Our starting design was an 86-residue minibinder of three helices, with the first and third lying against the target, a bacterial protein containing a TetR/AcrR family transcriptional regulator C-terminal domain.

Here is the binder: SVSEEIEELGERQRELMRSIIRNVVRIQVGSKRPDPEAEEEIEEAKEIVRSDLEELKEIVKKLEEKGEEKAVFFAKELIESAEEEL

And here is the target: SGDDWCRRARHRCADLHAAVTAYPDGADLVMSMWAFGMGAQAPFVELRDLLIEAGLSAEVAPTAARALLHFVYGHAYDEQSHEHAARSGITPGERAPTDFDTGLDIVLTGISTLPGLAGG

Binder Phe74 sat in a hydrophobic pocket lined by target Ala19, Val20, Val30, Met33, Ala40 and Tyr73. Binder Ile21, Val24, Leu78 and Ser81 surrounded target Met38. All the structures and binding changes we'll follow were computed, with nothing measured at the bench.

## Variant 1

We began with I6L, V25L, Q28H and E68R, which together were predicted to be neutral. Binder Leu25 reached target Met38 as well as Phe36, but binder Leu6 lost target Tyr23. Gains and losses may have cancelled, and the starting design remained the running best.

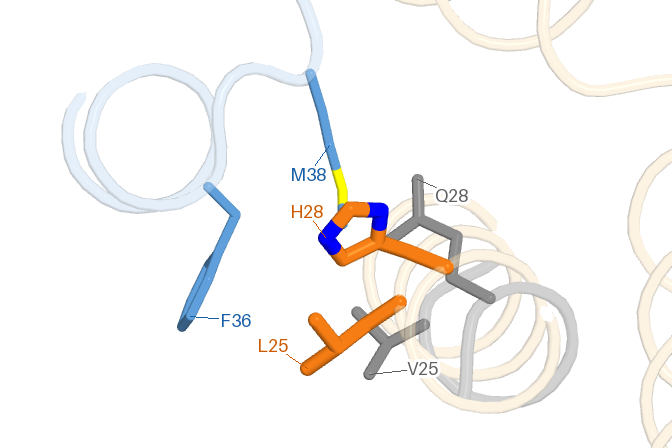
V25L and Q28H near target Phe36 and Met38, with old side chains gray, new ones orange and target residues blue. Here and below, any dashes link polar atoms that lie close in one sampled model; the text goes by what most predictions agree on, which may be fewer bonds.

## Variant 2

With M17Q, V24A, Q28G and E77D, predicted binding was weaker. Binder Gln17 and Ala24 still met target Leu29 and Met38, respectively, but offered less hydrophobic surface. That, or the helix-loosening glycine, may have outweighed a new hydrogen bond from binder Asp77 to the backbone of target Ala40.

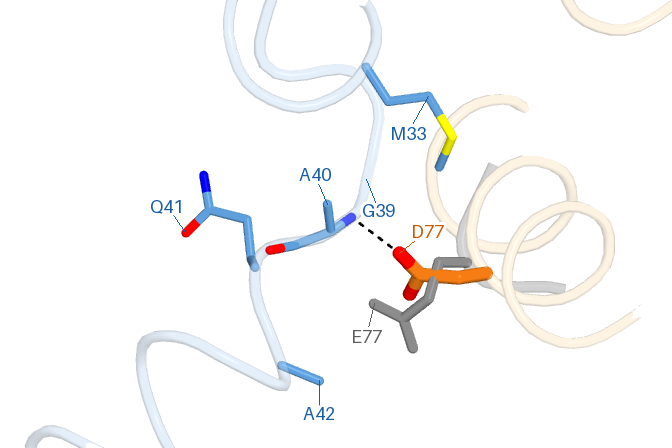
E77D beside target Met33 and Gly39 through Ala42.

## Variant 3

F74Y alone ranked about the same and was not kept. The ring stayed in its pocket, trading a nonpolar contact with target Tyr73 for a hydrogen bond. Perhaps that bond just repaid the cost of burying a hydroxyl.

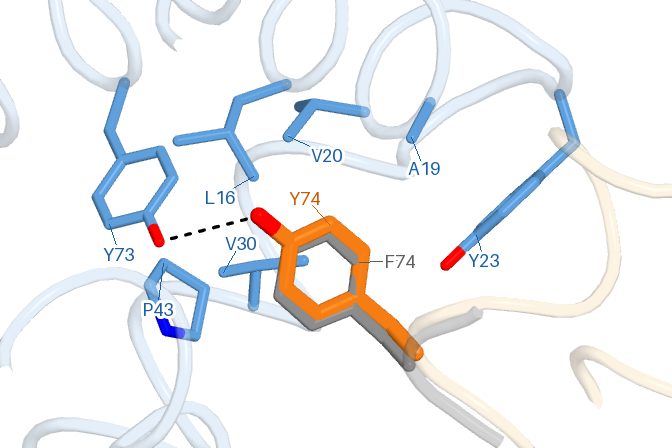
F74Y among target Ala19, Val20, Val30 and Tyr73.

## Variant 4

The calculation was indifferent to I6Y. Binder Ile6 had rested against target Tyr23, while the tyrosine found no steady partner, suggesting that this contact was dispensable.

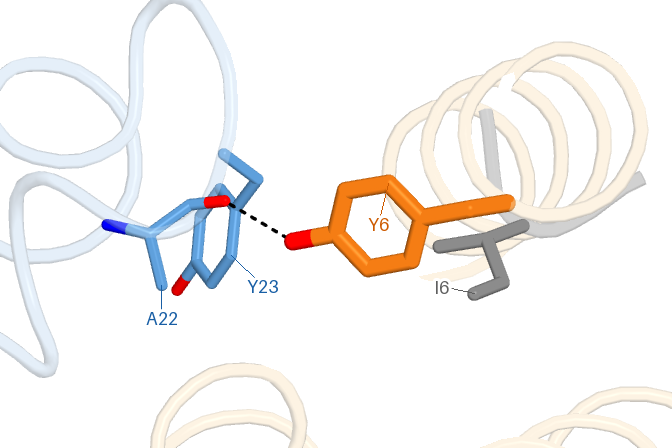
I6Y near target Ala22 and Tyr23.

## Variant 5

A71M left predicted binding essentially unchanged. Methionine touched target Tyr23 just as alanine had, so its extra length found no new partner. Elsewhere, binder Ile21 lost contact with target Met33.

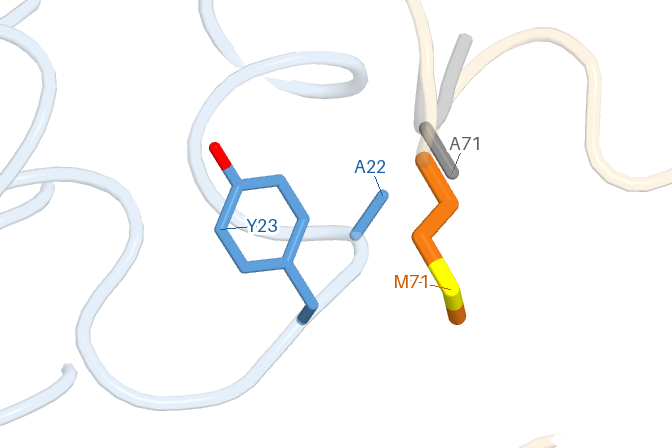
A71M beside target Ala22 and Tyr23.

## Variant 6

With E77L, the modelled interaction got stronger. Binder Glu77 had only grazed target Met33 and the stretch from Gly39 to Ala42, whereas leucine settled against target Gly39, Ala42 and Pro43. Those residues offer a carboxylate no positive partner, so a hydrophobic side chain probably suited them better. This became the running best.

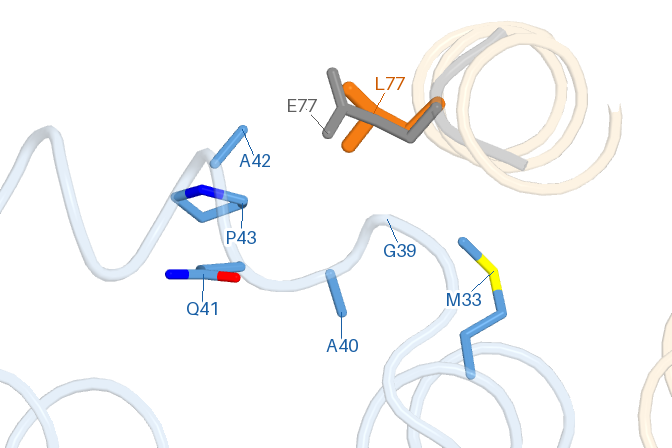
E77L with target Gly39, Ala42 and Pro43.

## Variant 7

E68Q, made on that new background, was predicted to be neutral. Neither side chain at this binder loop position held a steady contact with the target.

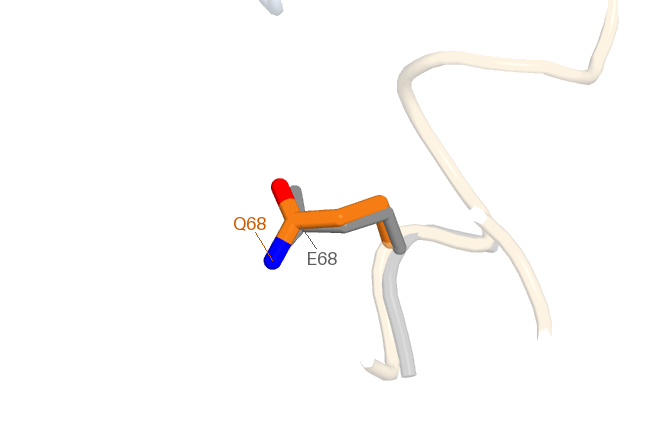
E68Q, with no target residue close enough to draw.

## Variant 8

Q28E, F73W and L77N together ranked worse. Binder Asn77 kept only target Gly39, and neither it nor binder Trp73 reached target Pro43, which both predecessors had touched. Uncovering that proline is a plausible cause, though we cannot single out one swap.

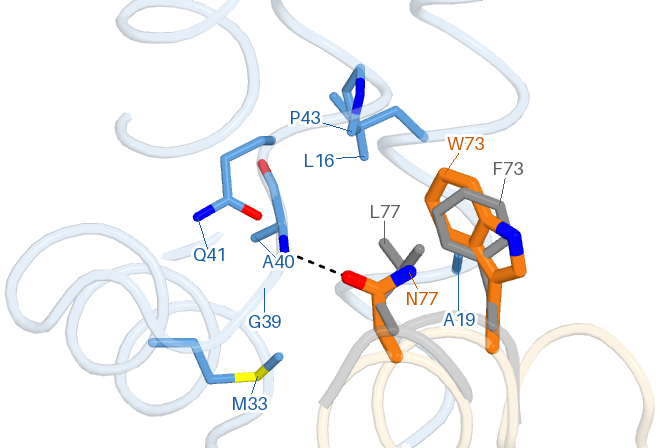
L77N and F73W near target Leu16, Ala19, Gly39 and Pro43.

## Variant 9

Next came R18K, V24L, K70P and L77E, a set disfavored by the calculation. Back as glutamate, binder residue 77 merely brushed the patch leucine had covered. Binder Pro70 gave up a salt bridge to target Asp15 and may also have strained its helix.

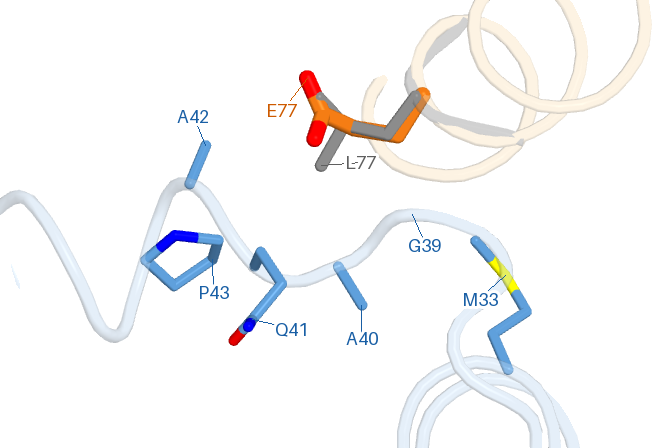
L77E beside target Gly39 through Pro43.

## Variant 10

Q13P, I21V and L77F made predicted binding far weaker. The shorter binder Val21 lost target Met38 and only skimmed Met33, while binder Phe77 kept target Pro43 but exchanged Gly39 and Ala42 for Ala40. A proline within the first helix may have added distortion, since neighboring binder Arg14 lost its hydrogen bond to the backbone of target Pro24.

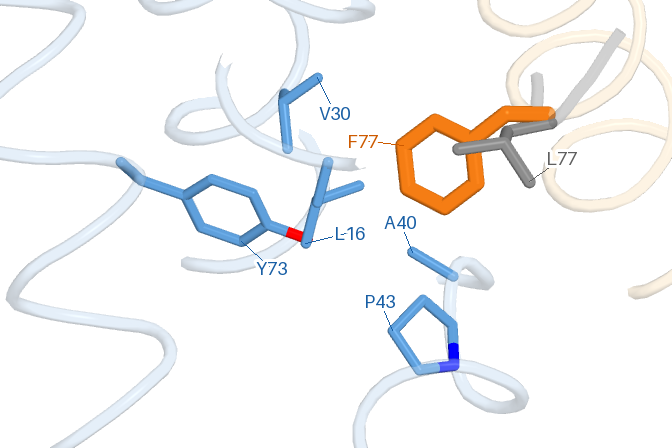
L77F near target Ala40 and Pro43, with the old binder laid onto the new pose.

## Variant 11

L77Q by itself was predicted to be deleterious. Glutamine hydrogen-bonded to the backbone of target Ala40 but surrendered leucine's contacts with target Gly39, Ala42 and Pro43. Here we have a clean comparison, suggesting that nonpolar coverage was worth more than that bond.

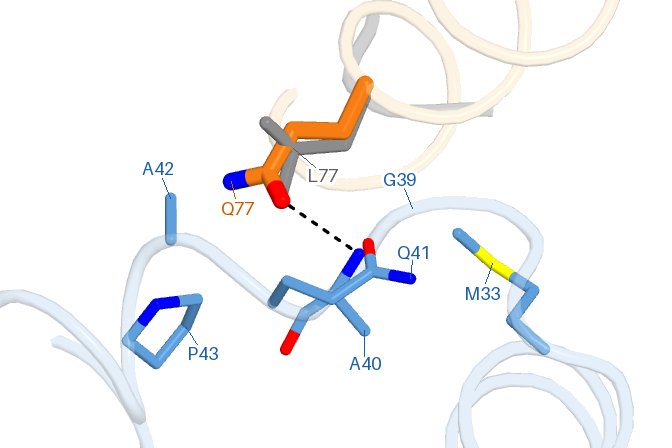
L77Q with target Gly39, Ala40, Ala42 and Pro43.

## Variant 12

R33I, E41D, F73Y and F74Y ranked better, and all were carried into the running best. Binder Tyr73 added a hydrogen bond to target Arg12, and binder Tyr74 added one to the target's own Tyr73, while both rings kept most of their packing. Binder residues 33 and 41 made no steady target contact. Since F74Y alone had been neutral earlier, F73Y or the pairing may explain the gain.

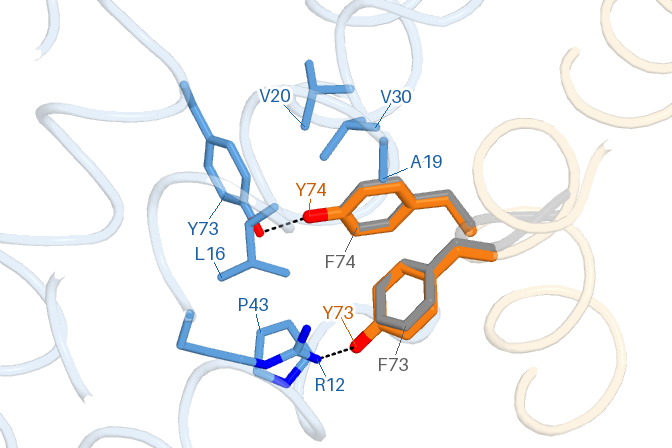
F74Y and F73Y among target Arg12, Leu16, Val30 and Tyr73.

## Variant 13

Adding R14I, I59V and K70V strengthened the modelled interaction, giving a new running best. Binder Ile14 stayed against target Tyr23 and Leu29 but lost the backbone bond to target Pro24. Binder Val70 exchanged the salt bridge with target Asp15 for contact with target Ala19, and binder Val59 lay off the interface. Meanwhile, binder Leu63 closed onto target Tyr23 and binder Glu68 hydrogen-bonded to it, so a snugger fit around that ring may have helped.

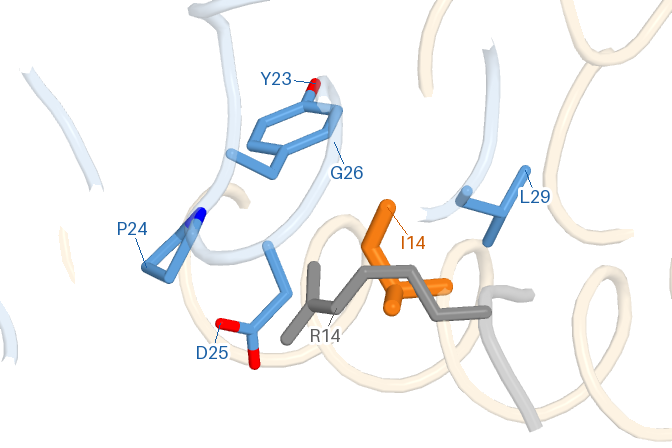
R14I beside target Tyr23, Pro24 and Leu29.

## Variant 14

Q13V, Y74R and L78K ranked far worse. The binder could no longer be placed reliably, so we have no new contacts to read. Binder Tyr74 had filled the pocket and Leu78 had covered target Met33 and Met38; burying positive charges there would probably be costly.

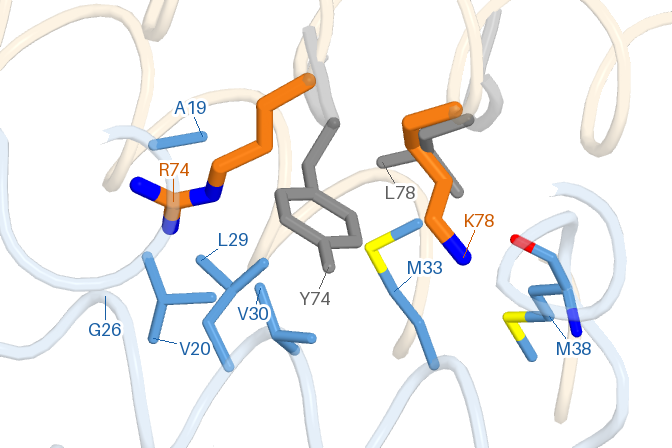
Y74R and L78K near target Val20, Val30, Met33 and Met38, with the variant laid onto the earlier design's pose.

## Variant 15

V70R made no appreciable difference to predicted binding, so valine stayed. Arginine restored the salt bridge to target Asp15 and still lay against Ala18 and Ala19, while binder Tyr73 lost target Pro43. Salt bridges open to water often add little, which may apply here.

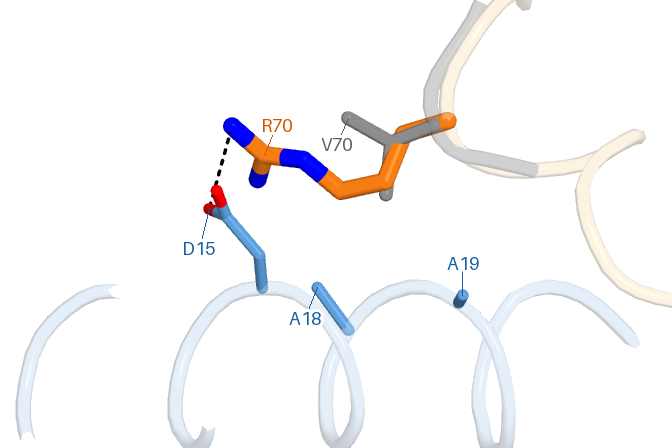
V70R with target Asp15, Ala18 and Ala19.

## Variant 16

The combination of G10N, A71W and Y74F was strongly disfavored by the calculation. Binder Trp71 reached widely, touching target Val20, Tyr23, Gly26, Leu29 and Val30. Yet binder Leu63 and Glu68 lost target Tyr23, and binder Phe74 could not hydrogen-bond to target Tyr73. The bulky indole may have displaced its neighbors.

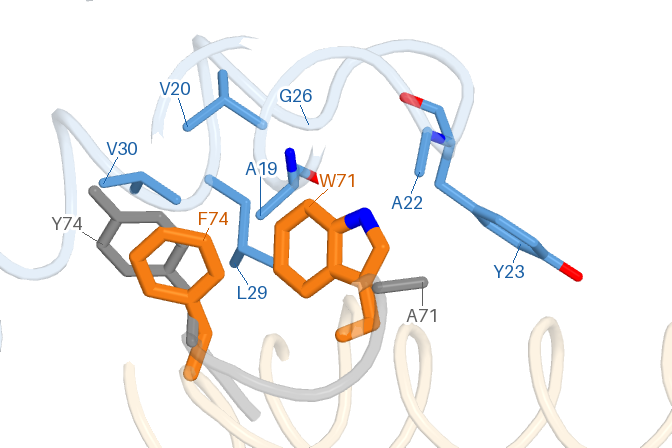
Y74F and A71W among target Ala19, Val20, Tyr23 and Val30.

## Variant 17

With I14R, S51E, Y74F and E80I, the modelled interaction got much weaker. Binder Arg14 regained the backbone of target Pro24, but the hydrogen bond to target Tyr73 vanished, as did the hold of binder Leu63 and Glu68 on target Tyr23. Binder residues 51 and 80 had no steady target partner, so contacts cannot reveal their share.

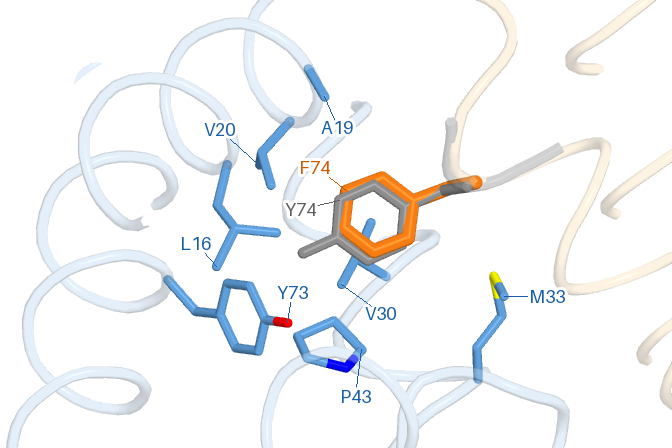
Y74F among target Ala19, Val20, Val30, Met33 and Tyr73.

## Variant 18

I14R, L63K, E68D and A71R were predicted to be highly deleterious. Each of these binder positions had touched target Tyr23, and each let go, with binder Arg71 turning to target Ala22 instead. Dismantling that cluster likely drove the loss.

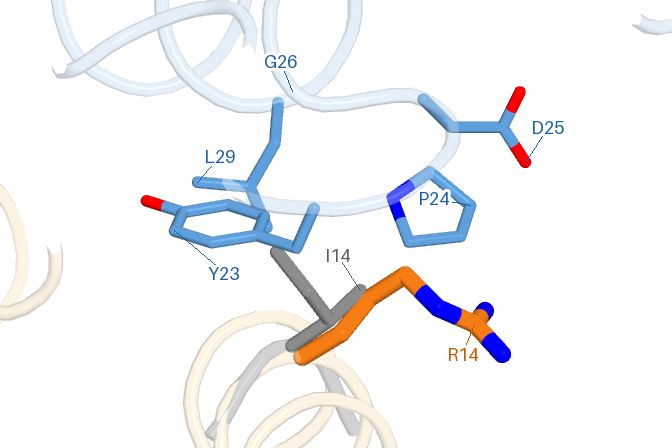
I14R near target Tyr23, Pro24 and Leu29.

## Variant 19

For I14R, E15Q, E68Q and Y74F, predicted binding was weaker. Binder residues 14, 63 and 68 released target Tyr23, and binder Phe74 lacked the hydrogen bond to target Tyr73. Notice that E68Q had been neutral when the glutamate had no partner; here it had one to lose, though the swaps cannot be separated.

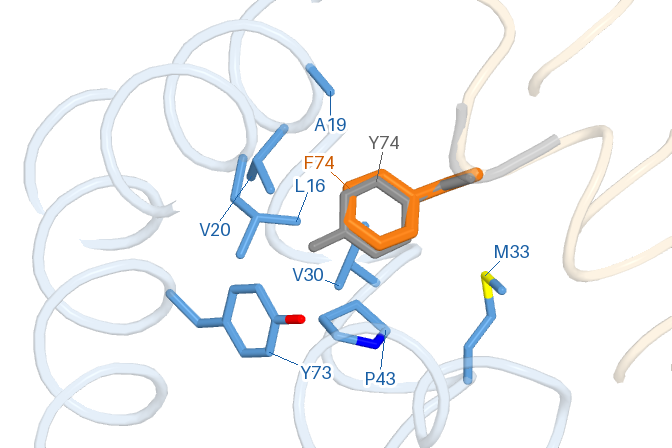
Y74F with target Val20, Val30, Met33 and Tyr73.

## The overall best

Variant 13 was the overall best, carrying R14I, R33I, E41D, I59V, K70V, F73Y, F74Y and E77L. It ranked far better than the start, with a confidently predicted interface.

Here is its sequence: SVSEEIEELGERQIELMRSIIRNVVRIQVGSKIPDPEAEEDIEEAKEIVRSDLEELKEVVKKLEEKGEEVAVYYAKLLIESAEEEL

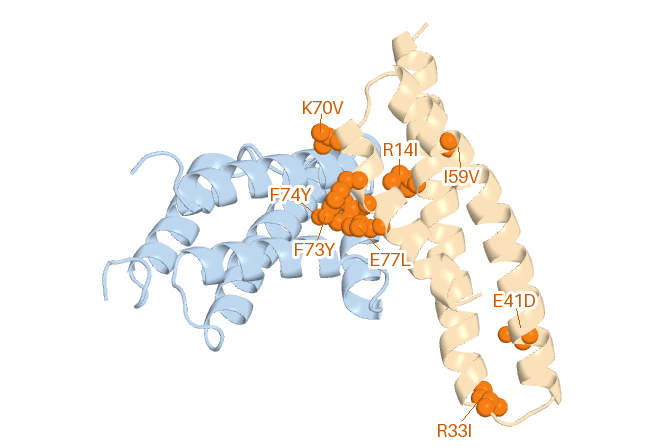
The final complex, with the target pale blue, the binder pale orange and side chains that differ from the start as orange spheres.

So what does this target want? The predictions favor a hydrophobic core supported by hydrogen bonds. The clearest evidence was for leucine at binder position 77, over target Gly39 and Ala42. They also favor designs with tyrosines at binder 73 and 74, bonding to target Arg12 and Tyr73, and with binder Ile14, Leu63, Glu68 and Ala71 around target Tyr23, although those gains came from grouped swaps. Nonpolar binder residues 17, 21, 24, 25 and 78 covered target Leu29, Met33, Phe36 and Met38, while binder position 70 accepted valine or arginine.

The predictions argue against polar side chains at binder 77 and, from combined swaps, against positive charges at binder 74 and 78, prolines in the contacting helices, and changes that open up the cluster around target Tyr23.